The target is a thioredoxin family protein from Bacteroidota.

Target sequence: MHFKKNEVLIGILFVLFTLTLSAQEKTSDFDKIKAKAAAENKNILLIFQGSDWCAPCMKLEKEIWSSDEFKLYAADHWVVYKADFPRKKQNQPDSEQLTFNKHLAEKYNPKGFFPFVAMLDKNGKVLGETGYKKLSPGEYLEHLESISKK

Starting minibinder: EDIESVEELVEKIKEGAREFLEEGNSEEFFQFSSFDQFEDIKDALDYALDYVEFYMEDDDFGEDETKEDLKKYKKFLESLQ

Backbone model:
């Protein structure tokens, strides 16, 4: 008499197969930015800054990024992300945010310029790069568009 | 003196910072590596002047001697215009 072991093995395999859950794939925070840019069909504007030590960065914030002209135009045309690198302890982002900003800088600002501005397409390809310019908000917006024409 | 390139201007800006400012203050203060991004003389000089003016006007930055050094450095930078 031979017992067929295949029926027991099929039952065990079925039970083990039903217990496998799909691991939720982790999405990097940059993948979220790119997904938003793709969904809205927008370029990505990366701003590398030192908000509590970099005087030209603070001037861009006060005169350009905070202006109504920039805010209205940018909201309609770009996904904007500010990668900030504060020096004061009370201004530090949490460790996950700081690690993410460092990773972006390693990729898009490897020379460590502050301020530094990169325009990316929705896939993260660099279209153009710029920095501090003493311009009006309207002139700076025109400059950002000019470096994006690739 | 005629400045013929942005690289030459940037070197003069850095040399002036070392001459007029305390050693530690000049390097941390200006982020010397950030000047290497400029391709235009005007942009580099605007960066340096706005940096100096910001800290001259910052009541929480430096002692009176530091403010006097910033004034001397600003006059130097203005001579490069």
């Amino acid at each position: 008499m031979h017992f067929k072991k295949n029926e027991v093995l099929i039952g065990i395999l079925f039970v083990l197969f039903t217990l496998t859950l799909s691991a939720q794939e982790k999405t990097s925070d940059f993948d979220k930015i790119k997904a938003k840019a793709a969904a809205e069909n927008k370029n990505i504007l990366l701003i590398f800054q030192g908000s509590d030590w970099c005087a030209p960065c603070m001037k861009l914030e006060k005169e350009i990024w905070s202006s109504d002209e920039f805010k209205l135009y940018a909201a309609d045309h770009w996904v904007v992300y500010k990668a900030d690198f504060p020096r004061k302890k009370q201004n530090q982002p949490d460790s996950e945010q700081l690690t993410f900003n460092k990773h972006l800088a390693e990729k898009y600002n490897p020379k460590g310029f502050f301020p530094f501005v990169a325009m990316l397409d929705k896939n993260g390809k660099v279209l153009g790069e710029t920095g501090y310019k003493k311009l009006s908000p309207g002139e700076y917006l025109e400059h950002l568009e000019s470096i994006s024409k690739k | 003196e005629d400045i013929e390139s942005v690289e030459e201007l940037v070197e003069k800006i850095k040399e002036g910072a070392r001459e007029f400012l305390e050693e530690g203050n000049s390097e941390e203060f200006f982020q010397f590596s950030s000047f290497d991004q400029f391709e235009d003389i005007k942009d580099a000089l605007d960066y340096a002047l706005d940096y100096v003016e910001f800290y001259m006007e910052d009541d929480d930055f430096g002692e009176d001697e530091t403010k006097e050094d910033l004034k001397k450095y600003k006059k130097f930078l203005e001579s490069l215009q």

Nothing here is measured in an experiment: the structures and the effects on binding are all computed predictions.

We begin with D50F, which scores far below the starting design, our reference for now. The binder's Asp50, on helix 4, forms salt bridges with the target's Lys59 and Lys134 and a hydrogen bond to its Tyr132. Phenylalanine can make none of these and needs much more room. The variant has no reliable placement on the target, so we cannot tell whether lost polarity or added bulk is responsible.

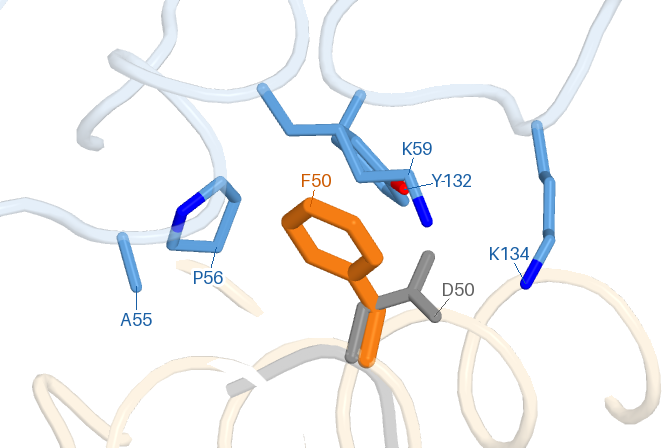
D50F laid onto the reference pose, with the old side chain gray, the new one orange and target residues, including Lys59, Tyr132 and Lys134, blue. Only one of the repeated predictions is pictured each time, with dashes for its possible hydrogen bonds; some don't hold up in repeat predictions, and the text doesn't count them.

Q37A also comes out far behind in the prediction. In the reference, Gln37 on the binder's helix 3 rests against the target's Phe113. Alanine cuts the side chain back to a methyl group, probably too short to reach that ring, and the model no longer settles on a bound arrangement.

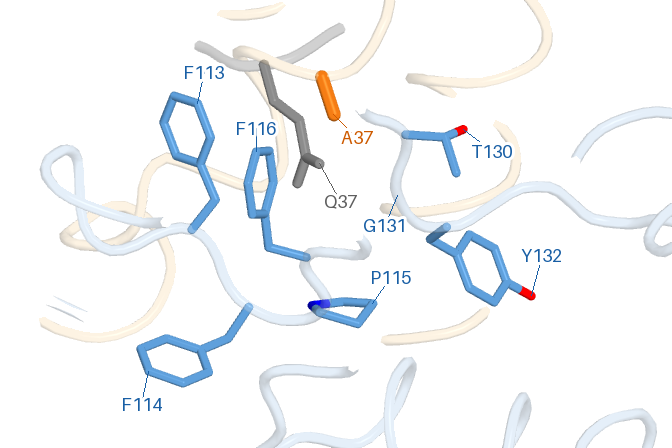
Q37A laid onto the reference pose, near the target's Phe113, Phe114 and Phe116.

With Y55D, the modelled interface deteriorates sharply. The binder's Tyr55 reaches from helix 4 to hydrogen-bond with the backbone of the target's Trp53. Aspartate is much shorter and brings a charge that is costly to shield from water. Either could matter, but the predicted complex is too uncertain to show new contacts.

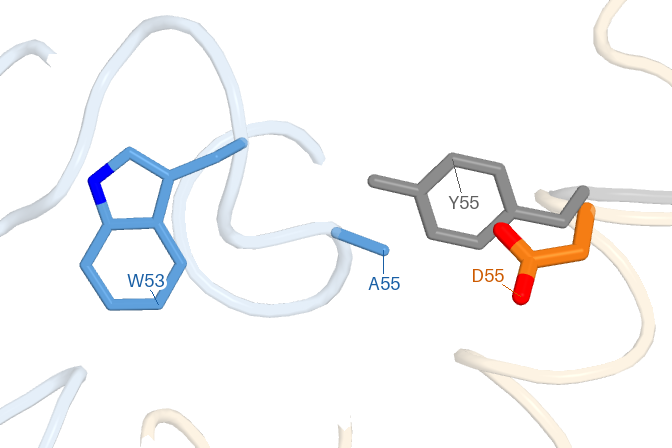
Y55D laid onto the reference pose, beside the target's Trp53 and Ala55.

Back on helix 3, Q37L is computed to be strongly unfavorable. Leucine might seem a natural partner for the target's Phe113, which the glutamine touches, yet no dependable binding position emerges. Together with the alanine result, this suggests that a nonpolar side chain is not enough, and that glutamine's reach or its amide matters.

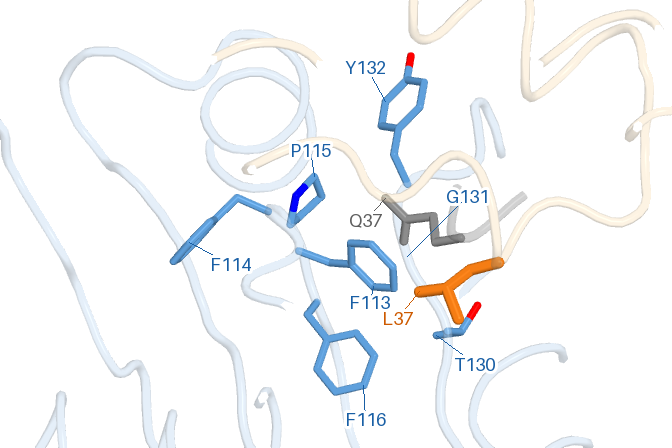
Q37L with the target's Phe113 to Phe116 and Thr130 to Tyr132.

Next door, D36S scores below the reference. The binder's Asp36 also lies against the target's Phe113. Serine is smaller and uncharged, so it may cover less of the ring, although the variant's position is too doubtful to check that.

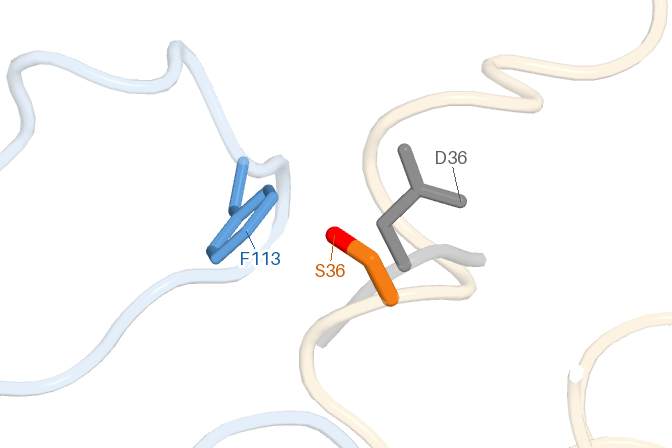
D36S beside the target's Phe113.

The Y55L variant is less likely to bind, by the model. A leucine side chain cannot make tyrosine's hydrogen bond to the target's Trp53 backbone, and again the complex is poorly defined. The setback is smaller than with aspartate, perhaps because leucine keeps some nonpolar bulk and adds no charge.

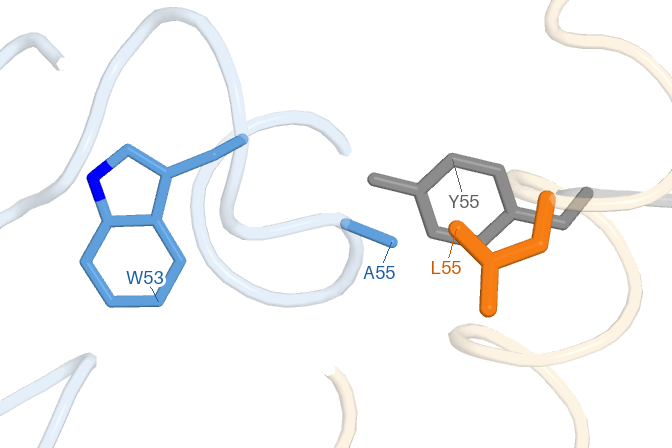
Y55L near the target's Trp53 and Ala55.

D36R scores far below the reference. The short acid against the target's Phe113 becomes a long, positive side chain, and the model cannot place the binder with confidence. Crowding is one possible cause, and repulsion from the target's nearby Lys133 is another. Both would fit arginine costing more than serine.

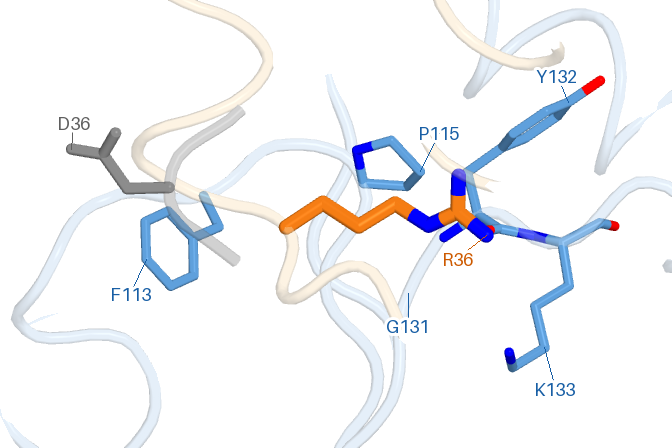
D36R laid onto the reference pose, with the target's Phe113, Tyr132 and Lys133.

On helix 4, D50V comes out ahead in the prediction. Valine gives up aspartate's salt bridges and hydrogen bond, and instead nestles among the target's Ala55, Pro56, Lys59 and Tyr132. The binder's Tyr47 meanwhile loses its contact with Tyr132. This patch apparently suits a compact nonpolar group, which points to size as the trouble with phenylalanine. The D50V variant becomes the reference.

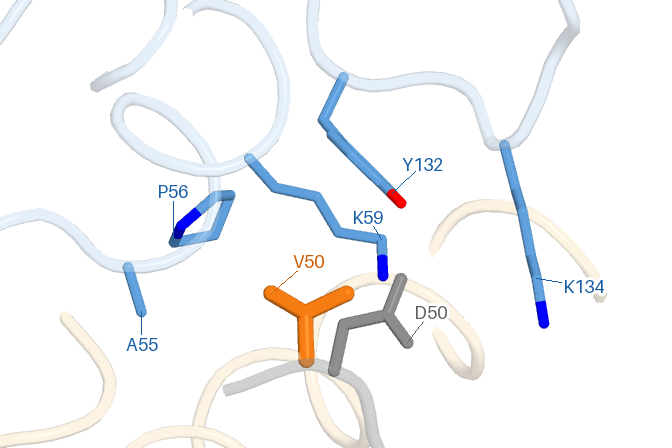
D50V among the target's Ala55, Pro56, Lys59, Tyr132 and Lys134.

On that background, Q37D makes the modelled interface deteriorate badly. Aspartate still touches the target's Phe113, as glutamine does, and adds a contact with Phe116, so the contacts alone do not explain the loss. A plausible reading is that a charged carboxylate sits poorly against aromatic rings that accept a neutral amide.

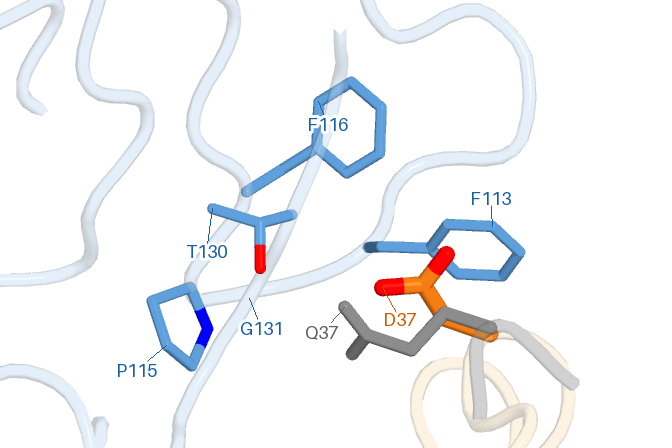
Q37D near the target's Phe113, Pro115 and Phe116.

Q31H, in a binder loop, is computed to be favorable. Glutamine here lies against the target's Trp53, while histidine meets both Trp53 and Phe114. Its flat ring probably fits these aromatic neighbors well enough to outweigh a contact lost between the binder's Ser34 and the target's Phe113. The reference is now D50V+Q31H.

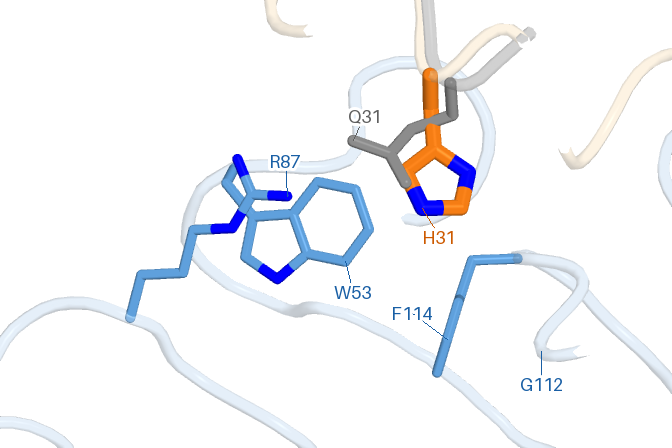
Q31H with the target's Trp53, Arg87, Gly112 and Phe114.

Y51L scores about level with this reference. Tyr51, on the binder's helix 4, covers the target's Ala55 and Pro56. Leucine keeps only Pro56, while the binder's His31 picks up a contact with the target's Cys54. The changes may offset one another, and tyrosine stays.

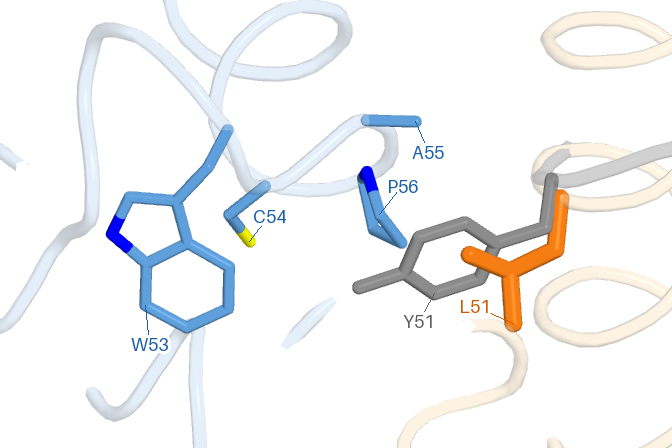
Y51L beside the target's Trp53, Cys54, Ala55 and Pro56.

E28S leaves the prediction essentially unchanged. In the starting design, Glu28 on the binder's helix 2 forms a salt bridge with the target's Arg87, but in the current reference it only grazes that residue. Serine makes no lasting contact at all, so there seems to be little left to lose here. The reference keeps glutamate.

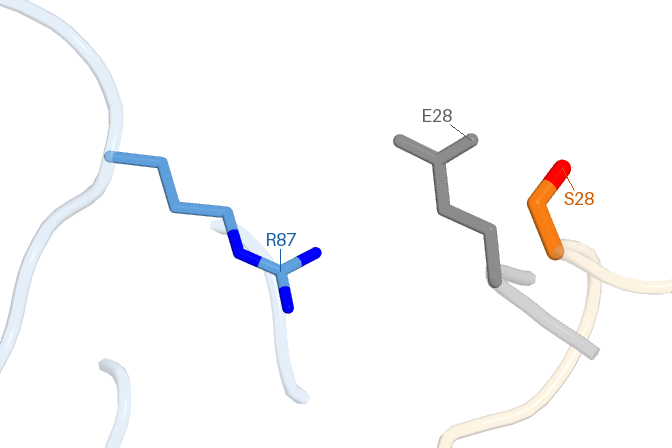
E28S and the target's Arg87.

With V50I, the design is much less likely to bind, by the model. Isoleucine touches the same target residues as valine, namely Ala55, Pro56, Lys59 and Tyr132, so the contacts give no explanation. It is just one carbon larger, and we can infer a tight limit on size, which would also fit the phenylalanine result.

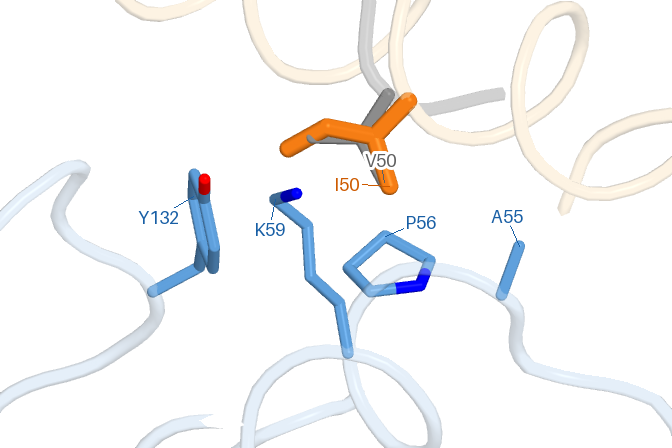
V50I among the target's Ala55, Pro56, Lys59 and Tyr132.

S34D comes out roughly even in the prediction. Ser34, on the binder's helix 3, hydrogen-bonds to the backbone of the target's Phe114, whereas aspartate merely brushes Phe113. Other binder residues lose target contacts too: His31 with Trp53, Asp36 with Phe113, and Tyr47 its hydrogen bond to the Phe114 backbone. Why these losses cost so little is unclear. Serine is retained.

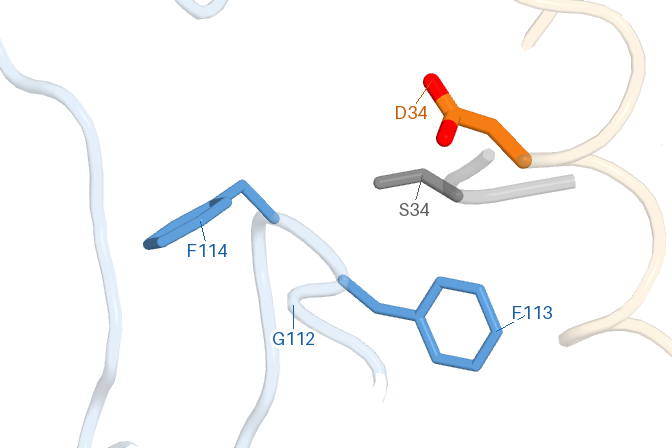
S34D beside the target's Gly112, Phe113 and Phe114.

Y51N is computed to be unfavorable. Like leucine, asparagine keeps the contact with the target's Pro56 and loses the one with Ala55. Since leucine holds level, the difference probably lies in chemistry: a small polar amide is a poorer partner for proline's hydrocarbon ring.

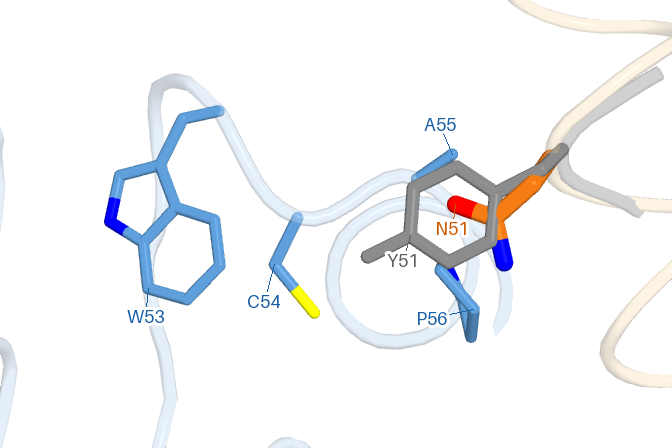
Y51N near the target's Trp53, Ala55 and Pro56.

The modelled interface also deteriorates with S33P. Ser33, on the binder's helix 3, has only glancing contact with the target's Gly112 and Phe113, and proline has none that persists. The cause may lie in the backbone, since proline restricts its geometry and could shift the neighboring binder residues that face the target.

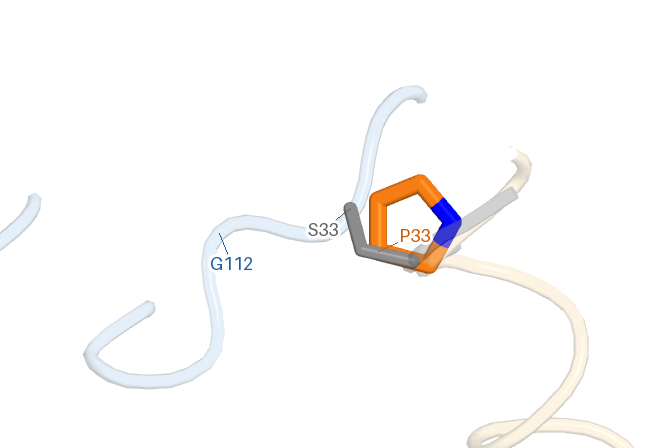
S33P near the target's Gly112.

L9A, on the binder's helix 1, scores above the reference. Neither leucine nor alanine makes sustained contact with the target, so the contacts do not account for the gain. A smaller side chain might let the binder's helices settle differently, but that is conjecture. We carry it forward, making the reference D50V+Q31H+L9A.

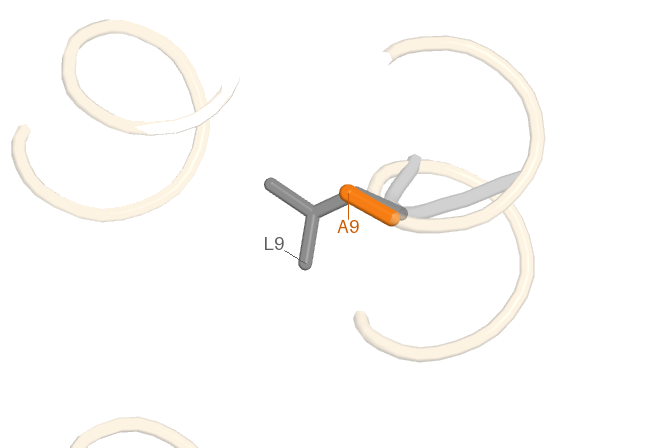
L9A in the binder, with no target residue close enough to be drawn.

Y51L, repeated on this new background, is computed to be about neutral. Leucine again keeps the target's Pro56 and gives up Ala55. The binder's His31 again gains the target's Cys54, this time while losing Phe114. Position 51 appears to tolerate a nonpolar side chain without a ring, though the substitution is not kept.

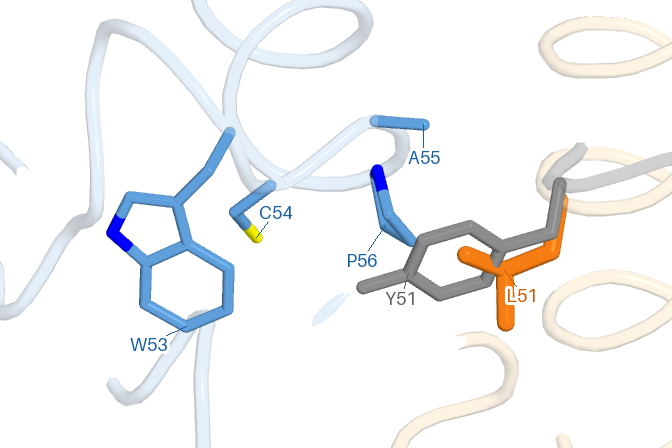
Y51L on the background containing L9A, with the target's Trp53 to Pro56.

F54Y scores on a par with the reference. Either ring, projecting from the binder's helix 4, lies against the target's Ala55 and Met58. The added hydroxyl seems neither to help nor to interfere, and phenylalanine remains.

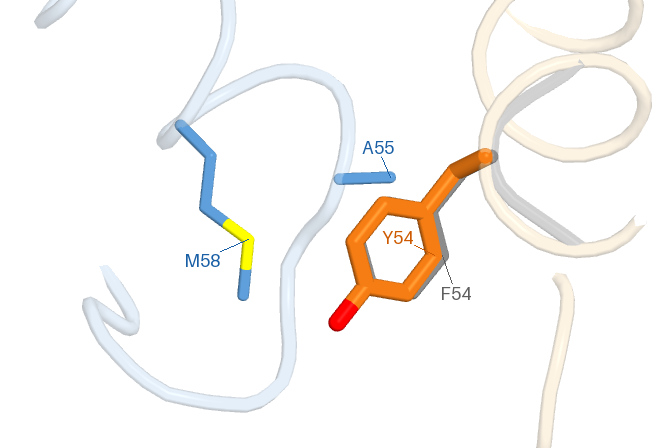
F54Y beside the target's Ala55 and Met58.

The best design overall is therefore D50V+Q31H+L9A. It comes out far ahead of the starting design in the prediction, and its interface is modelled with confidence.

Final minibinder: EDIESVEEAVEKIKEGAREFLEEGNSEEFFHFSSFDQFEDIKDALDYALVYVEFYMEDDDFGEDETKEDLKKYKKFLESLQ

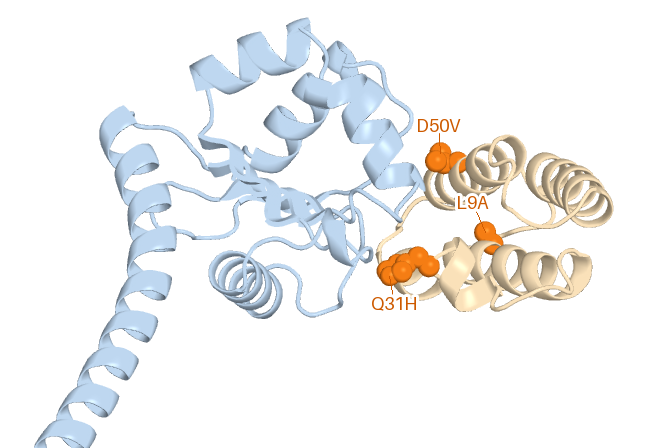
The whole final complex, with the target pale blue, the binder pale orange and the side chains that differ from the start as orange spheres.

So what does this target want from a binder? Along the binder's helix 4, the predictions favor well-fitted nonpolar side chains against the target's Ala55, Pro56 and Met58. Position 50 is the most exacting of these: valine is preferred even to an aspartate with salt bridges, while the larger isoleucine and phenylalanine are strongly disfavored. Position 51 accepts tyrosine or leucine but fares worse with asparagine, and position 54 takes phenylalanine or tyrosine. On the same helix, Tyr47 meets the target's Pro56 and the backbone of Phe114, Asp43 pairs with the target's Lys133, and Asp46 lies against its Lys134, although no variant tests those positions.

Around the target's aromatic loop residues, the predictions favor histidine at binder position 31, touching Trp53 and Phe114, and aspartate at 36 and glutamine at 37, both against Phe113. Alanine, leucine and aspartate are all very costly at 37, and serine and especially arginine are best avoided at 36. The binder's Ser34 supplies a hydrogen bond to the target's backbone but proves replaceable by aspartate, just as its Glu28 is by serine.

Beyond those main contacts, the model prefers alanine to leucine at binder position 9 and disfavors proline at 33. It also prefers tyrosine to aspartate or leucine at 55, at least in the starting design, although that residue is not among the final contacts. Above all, the predictions favor side chains matched in size and polarity to the surface they meet, and an extra contact or a salt bridge is no guarantee of a better design.